# Side-chain substitutions in a minibinder against FliW

The target was the bacterial flagellar assembly factor FliW.

Target sequence: MEPLMATAAVAMKGRSEAREATARASRHLQVVRFGQTEGLDVANSDVVTFEQGLVGMEHLRQFTIVADQRLAPCAWLQSLEDPSLAFVVIAPTMIQPDYAAEIGGDDAYQLELEDPDDADIWSIVTIVGDPRLSTVNLLAPVIVNRKRGIGKQVILSDARYSLRHPLLSTGS

Starting binder: EKIKFKDLSKIEDPKELEKALEEEVKKGAKEAKKIKKMFGDDPIFNQLVSILFAFLLLEKTGGKVNPDSLYKLIDKFI

Here is the predicted structure of the unmutated complex.
Amino acid sequence: MEPLMATAAVAMKGRSEAREATARASRHLQVVRFGQTEGLDVANSDVVTFEQGLVGMEHLRQFTIVADQRLAPCAWLQSLEDPSLAFVVIAPTMIQPDYAAEIGGDDAYQLELEDPDDADIWSIVTIVGDPRLSTVNLLAPVIVNRKRGIGKQVILSDARYSLRHPLLSTGS
Amino acid sequence: EKIKFKDLSKIEDPKELEKALEEEVKKGAKEAKKIKKMFGDDPIFNQLVSILFAFLLLEKTGGKVNPDSLYKLIDKFI
């Protein structure tokens, strides 16, 4: 069974690179949303850099998190390097209210986290053909220091959290 | 136990596509309501069910439907 999102997200390619060098402080992307292209304006201050990329996509290192009312309470984790690629993310406390990502000292250092309240925590959602089988990755959250524009996908060592936790669950 | 929607990607007339999509949304509404009740009609899970059904239905249109139009149908029936 192939993921529906991965199939639908196959993408637009081919942007003129000559113009983008000057415009990287603020730029306009043509992104894919729900199978169609849409414009997205990205301020440089909204760029999040993942020095190690995401698990399985380590070559993609620049993302932005985009609110979209059609997707609430989820958001887009949008690649800037591949405009056709976005992940659906949700705050894990929306799924499991007692969720607590314990960020180890090495990860906090790499994220330059001086204040725990500066960390935004997102979990990647996987949408499949049966809604009841869709999952959220509670084991490997995407952690963002919004003040610094630094992100990291962190694999937790907490046995309570699953890589494929049901998105819809009975009894919390 | 997959929820199955009709393939609408070959419908060229916009009025026919919109009518067919509405019928598929109504077909999904019964299952969506069952799923919502299964999870206690939690407002967050209800929104997630709507999102999941929107992705499933959009796949079947071959990208020929404005997502805002689909979301209006989702709001109305799901």

All structures and binding changes described here were computed rather than measured.

## Helix 3, helix 2 and its preceding loop

Introduced into the starting binder, Tyr71Glu left the predicted affinity about the same. The glutamate, in helix 3, lay against FliW Arg70 as the tyrosine had, although binder Asp68 lost its salt bridge to that arginine. The ring seemed dispensable, and the starting design remained the baseline.

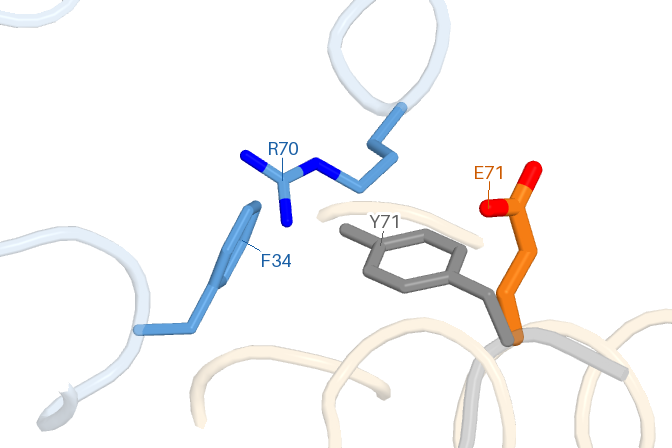
Tyr71Glu, with the old side chain in gray, the new one in orange, and FliW Phe34 and Arg70 in blue. Each close-up shows one of several predicted models, with close polar atoms joined by dashes; a bond that most other predictions lack is treated as absent in the text.

In the modelled complex, the Glu59Ile mutant bound far less favorably than the baseline. Binder Glu59, in helix 2, had made no lasting contact with the target, yet the mutant could not be placed reliably on FliW. The contacts did not explain this result.

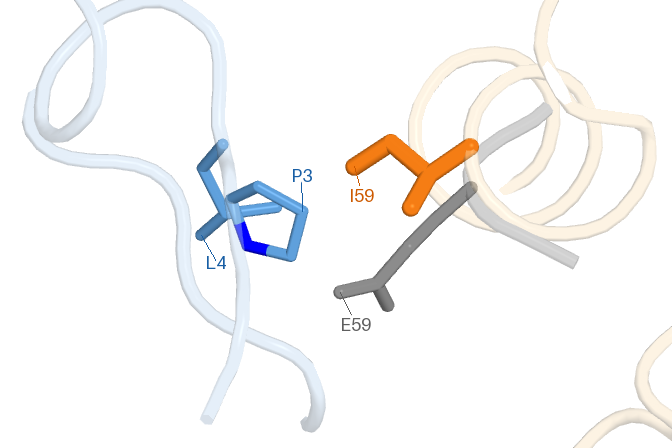
Glu59Ile, shown with FliW Pro3 and Leu4.

Leu56Ile was predicted to come out ahead of the baseline, and was carried forward. Both isomers reached from helix 2 to FliW Gly129 and Pro131, so the beta-branched shape may simply have fitted that spot better. The salt bridge from binder Asp68 to FliW Arg70 disappeared here too, suggesting that it mattered little.

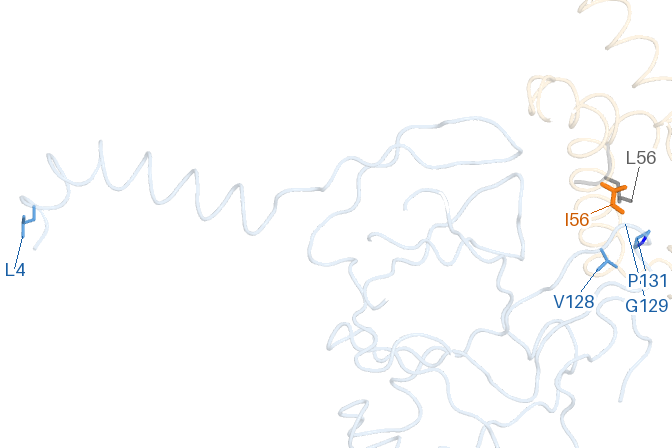
Leu56Ile, shown with FliW Val128, Gly129 and Pro131.

In the Phe45Val mutant, the computed interaction was strengthened, and the substitution joined Leu56Ile in the baseline. The helix 2 phenylalanine had rested on FliW Ser169, whereas valine only grazed the target's Leu168 and Ser169. Since less contact did better, the ring may have been crowding this loop.

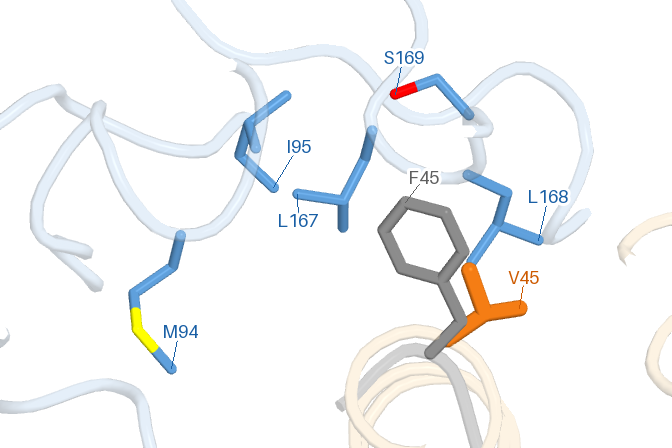
Phe45Val, shown with FliW Met94, Leu168 and Ser169.

As for Asp42Arg, the mutant was predicted to bind more tightly, and it became the baseline. The aspartate, in the loop before helix 2, had no steady partner, while the longer arginine hydrogen-bonded to FliW Thr170. Binder Ile3, Ile35 and Ile44 also gained packing, though binder Glu31 lost its salt bridge to FliW Arg132 and binder Phe39 left FliW Ser169 and Thr170. The new bond and packing presumably outweighed those losses.

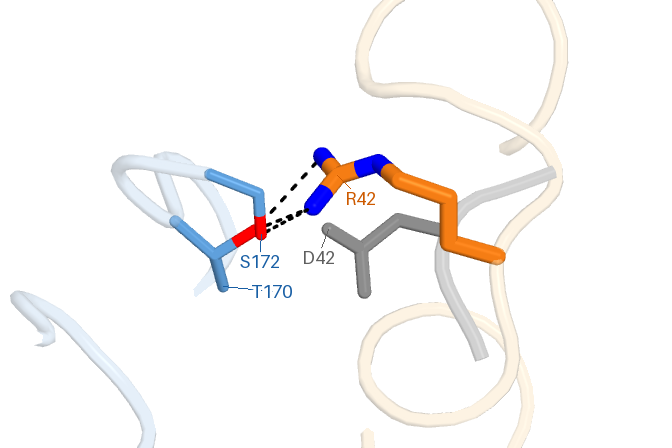
Asp42Arg, shown with FliW Thr170 and Ser172.

## The surface around FliW Pro131 and Leu168

Placed in this baseline, Ile56Trp sharply reduced the predicted affinity. Tryptophan still met FliW Gly129 and Pro131 and added the intervening Asp130, but binder Ile3 came off that proline, and binder Arg42 and Ile44 lost FliW Thr170. The indole was probably too bulky for a site that accepted leucine and isoleucine, and shifted the binder.

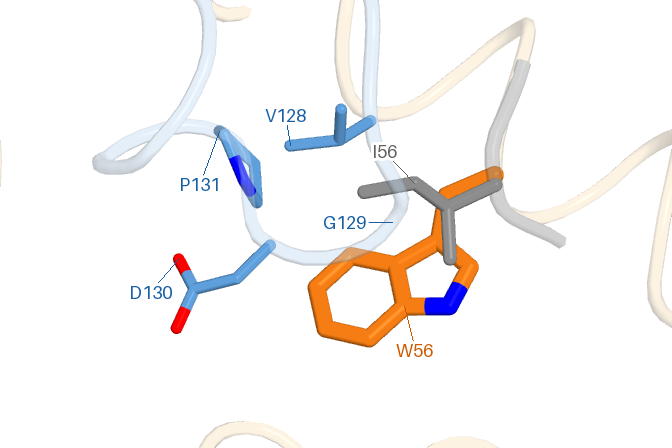
Ile56Trp, shown with FliW Gly129, Asp130 and Pro131.

Modelled with the target, Leu48Ala bound much less favorably than the baseline. The leucine had joined helix 2 to FliW Leu167 and Leu168, and with alanine no dependable binding orientation emerged. A methyl group was likely too short to sustain this hydrophobic anchor.

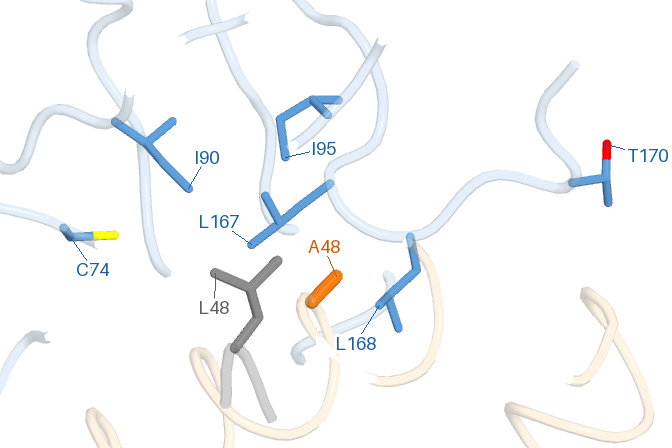
Leu48Ala, shown with FliW Ile90, Leu167 and Leu168.

Ile35Tyr was expected to fall behind the baseline. From helix 1, tyrosine touched FliW Pro131 and Arg132 just as isoleucine had, but binder Ile3 lost its hold on both. The larger ring may have kept its own contacts at that neighbor's expense.

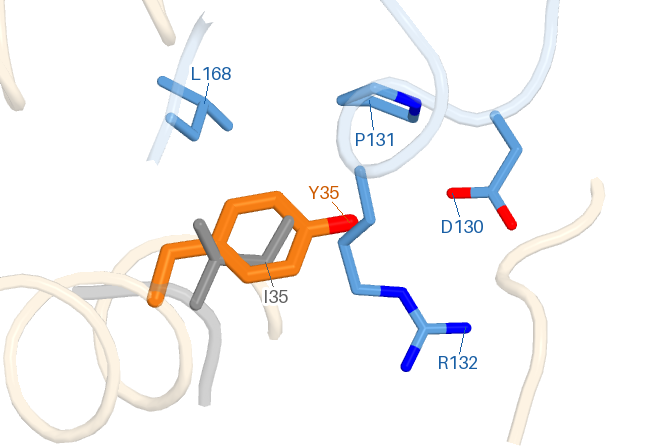
Ile35Tyr, shown with FliW Pro131 and Arg132.

## The flanks near FliW Arg70 and Thr170

With Asp68Tyr, the predicted interaction was weakened. The helix 3 aspartate had only brushed FliW Arg70 in this baseline, and tyrosine found no stable partner. Removing a negative charge near the arginine may have cost some longer-range attraction, although the direct contacts offered little explanation.

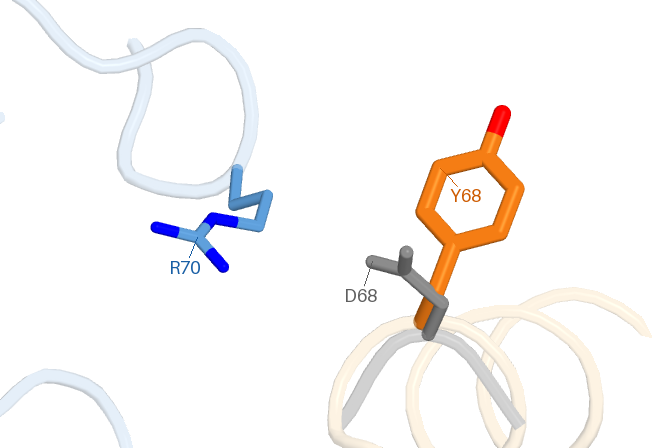
Asp68Tyr, shown with FliW Arg70.

For Val45Tyr, the prediction was much looser binding. Where valine had made only glancing contact, tyrosine pressed on FliW Leu168 and hydrogen-bonded to the backbone of FliW Ser169. Binder Arg42, however, switched from the target's Thr170 to its Met94 backbone, and binder Ile44 also left the threonine. Both aromatic residues thus fared worse than valine here, suggesting that bulk disturbed the fit along this loop.

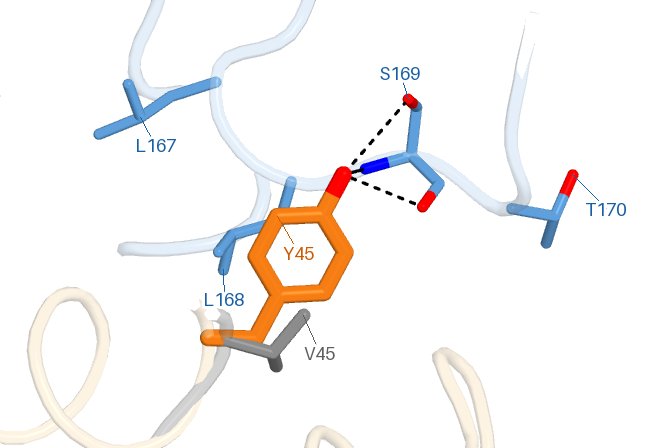
Val45Tyr, shown with FliW Leu168, Ser169 and Thr170.

## The binder's N-terminus

Introducing Ile3Glu lowered the predicted affinity. Isoleucine had lain across FliW Pro131 and Arg132, whereas glutamate engaged neither, and the backbone hydrogen bond from binder Glu1 to that arginine was lost. Despite the nearby positive charge, nonpolar packing apparently served better than a carboxylate.

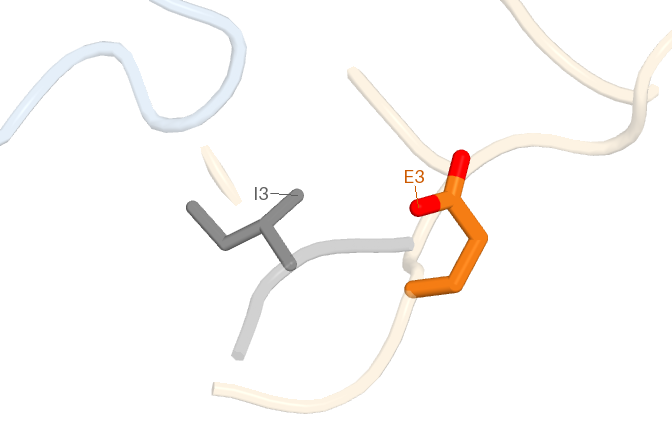
Ile3Glu, with the old binder laid onto the new pose and no FliW residue close enough to be drawn.

In the computed complex, Glu1Arg bound about as favorably as the baseline and was not retained. The hydrogen bond to FliW Arg132 survived, even with the two positive charges now close together. That bond came from the binder's backbone, which probably explained the indifference to the side chain.

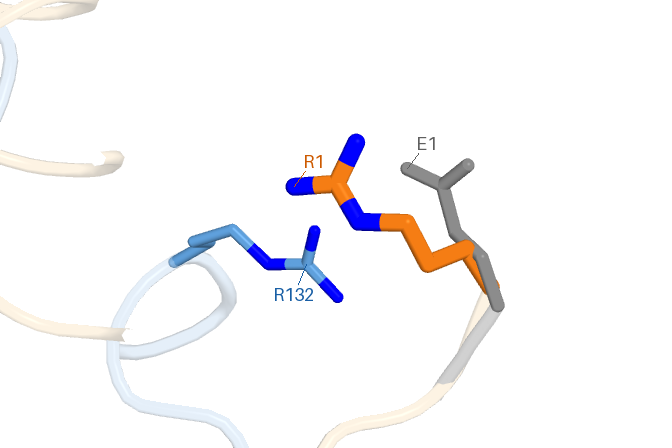
Glu1Arg, shown with FliW Arg132.

## The hydrophobic patches at FliW Phe34 and Leu168

Leu58Tyr was predicted to trail the baseline. The helix 2 leucine had sat against FliW Phe34; tyrosine kept that contact, hydrogen-bonded to the same residue's backbone and reached FliW Gly35. Elsewhere, binder Arg42 and Ile44 lost FliW Thr170, and binder Leu52 lost FliW Ser134. Accommodating the ring may have unsettled the rest of the helix.

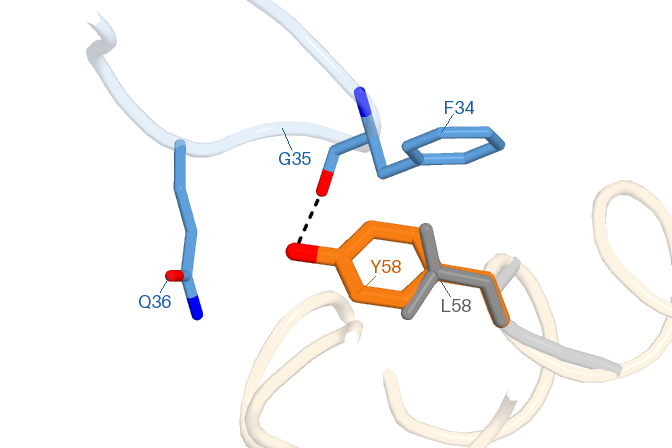
Leu58Tyr, shown with FliW Phe34, Gly35 and Gln36.

In the Phe55Val mutant, the modelled interaction was preserved, leaving the baseline unchanged. Phenylalanine had extended from helix 2 to FliW Phe34, Leu71, Trp76, Val88 and Ile127, of which valine kept only Ile127. Binder Ile56 picked up FliW Ile127 and Val128, which perhaps compensated for the missing ring.

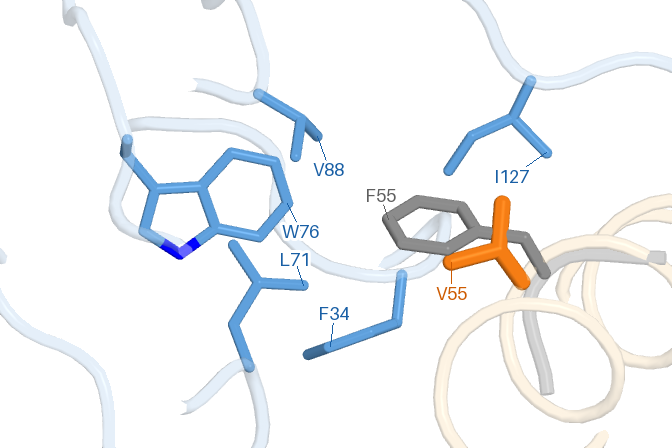
Phe55Val, shown with FliW Phe34, Leu71, Trp76, Val88 and Ile127.

As for Phe39Tyr, predicted binding was much like that of the baseline, which again stayed in place. Either ring, projecting from helix 1, leaned on FliW Leu168, and the added hydroxyl made no hydrogen bond to the target. Binder Leu48 and Val49 lost contact with that leucine at no evident net cost.

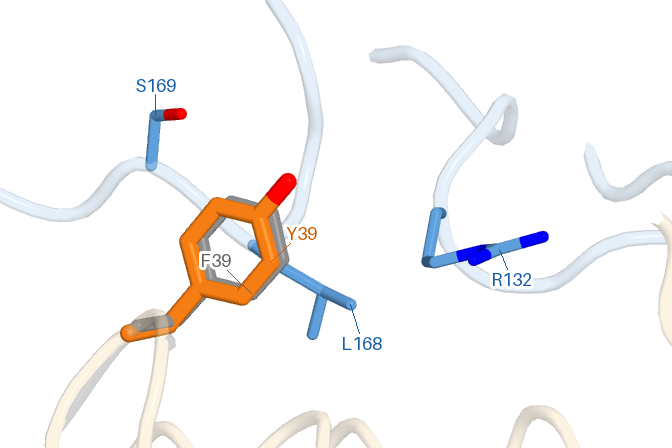
Phe39Tyr, shown with FliW Arg132, Leu168 and Ser169.

Built into the binder, Phe55Gln severely compromised the predicted affinity. Of the hydrophobic cluster that phenylalanine had touched, glutamine reached only FliW Phe34, and binder Arg42 and Ile44 lost FliW Thr170. Since the smaller valine had been tolerated, the likely problem was a polar amide in nonpolar surroundings.

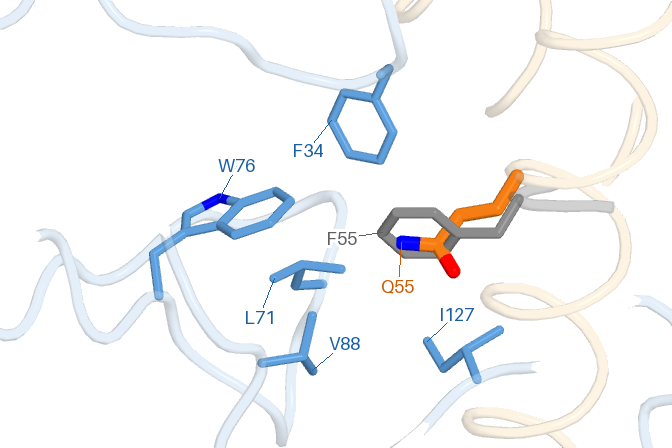
Phe55Gln, shown with FliW Phe34, Leu71, Trp76, Val88 and Ile127.

## The interface as a whole

The best design carried Asp42Arg/Phe45Val/Leu56Ile. Its interface was modelled with confidence, and it was predicted to bind far better than the start.

Final binder: EKIKFKDLSKIEDPKELEKALEEEVKKGAKEAKKIKKMFGDRPIVNQLVSILFAFILLEKTGGKVNPDSLYKLIDKFI

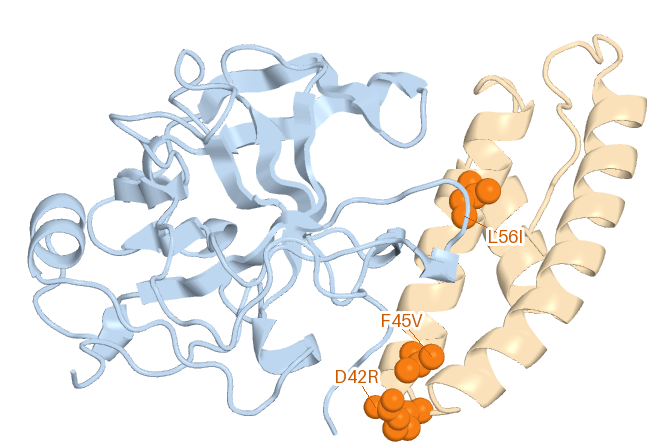
The final complex, with FliW in pale blue, the binder in pale orange and the Asp42Arg/Phe45Val/Leu56Ile side chains as orange spheres.

The predictions favored a binder built around a hydrophobic helix 2. They called for leucine at binder position 48 against FliW Leu167 and Leu168, a nonpolar residue at 55 toward FliW Ile127, isoleucine at 56 against FliW Pro131, and leucine at 58 on FliW Phe34. Binder Leu52 also packed broadly, but was never varied.

Around that core, they favored isoleucines at binder positions 3 and 35 over FliW Pro131 and Arg132, a compact valine at 45, and an arginine at 42 able to reach FliW Thr170. Binder Glu59 and Asp68 were better kept despite making little contact, whereas positions 1, 39 and 71 tolerated the substitutions tried.

They disfavored polar side chains at binder positions 3 and 55, truncation at 48, and aromatic bulk at 35, 45, 56 and 58. Even where a larger ring gained contacts of its own, others were lost elsewhere and the predicted binding fell.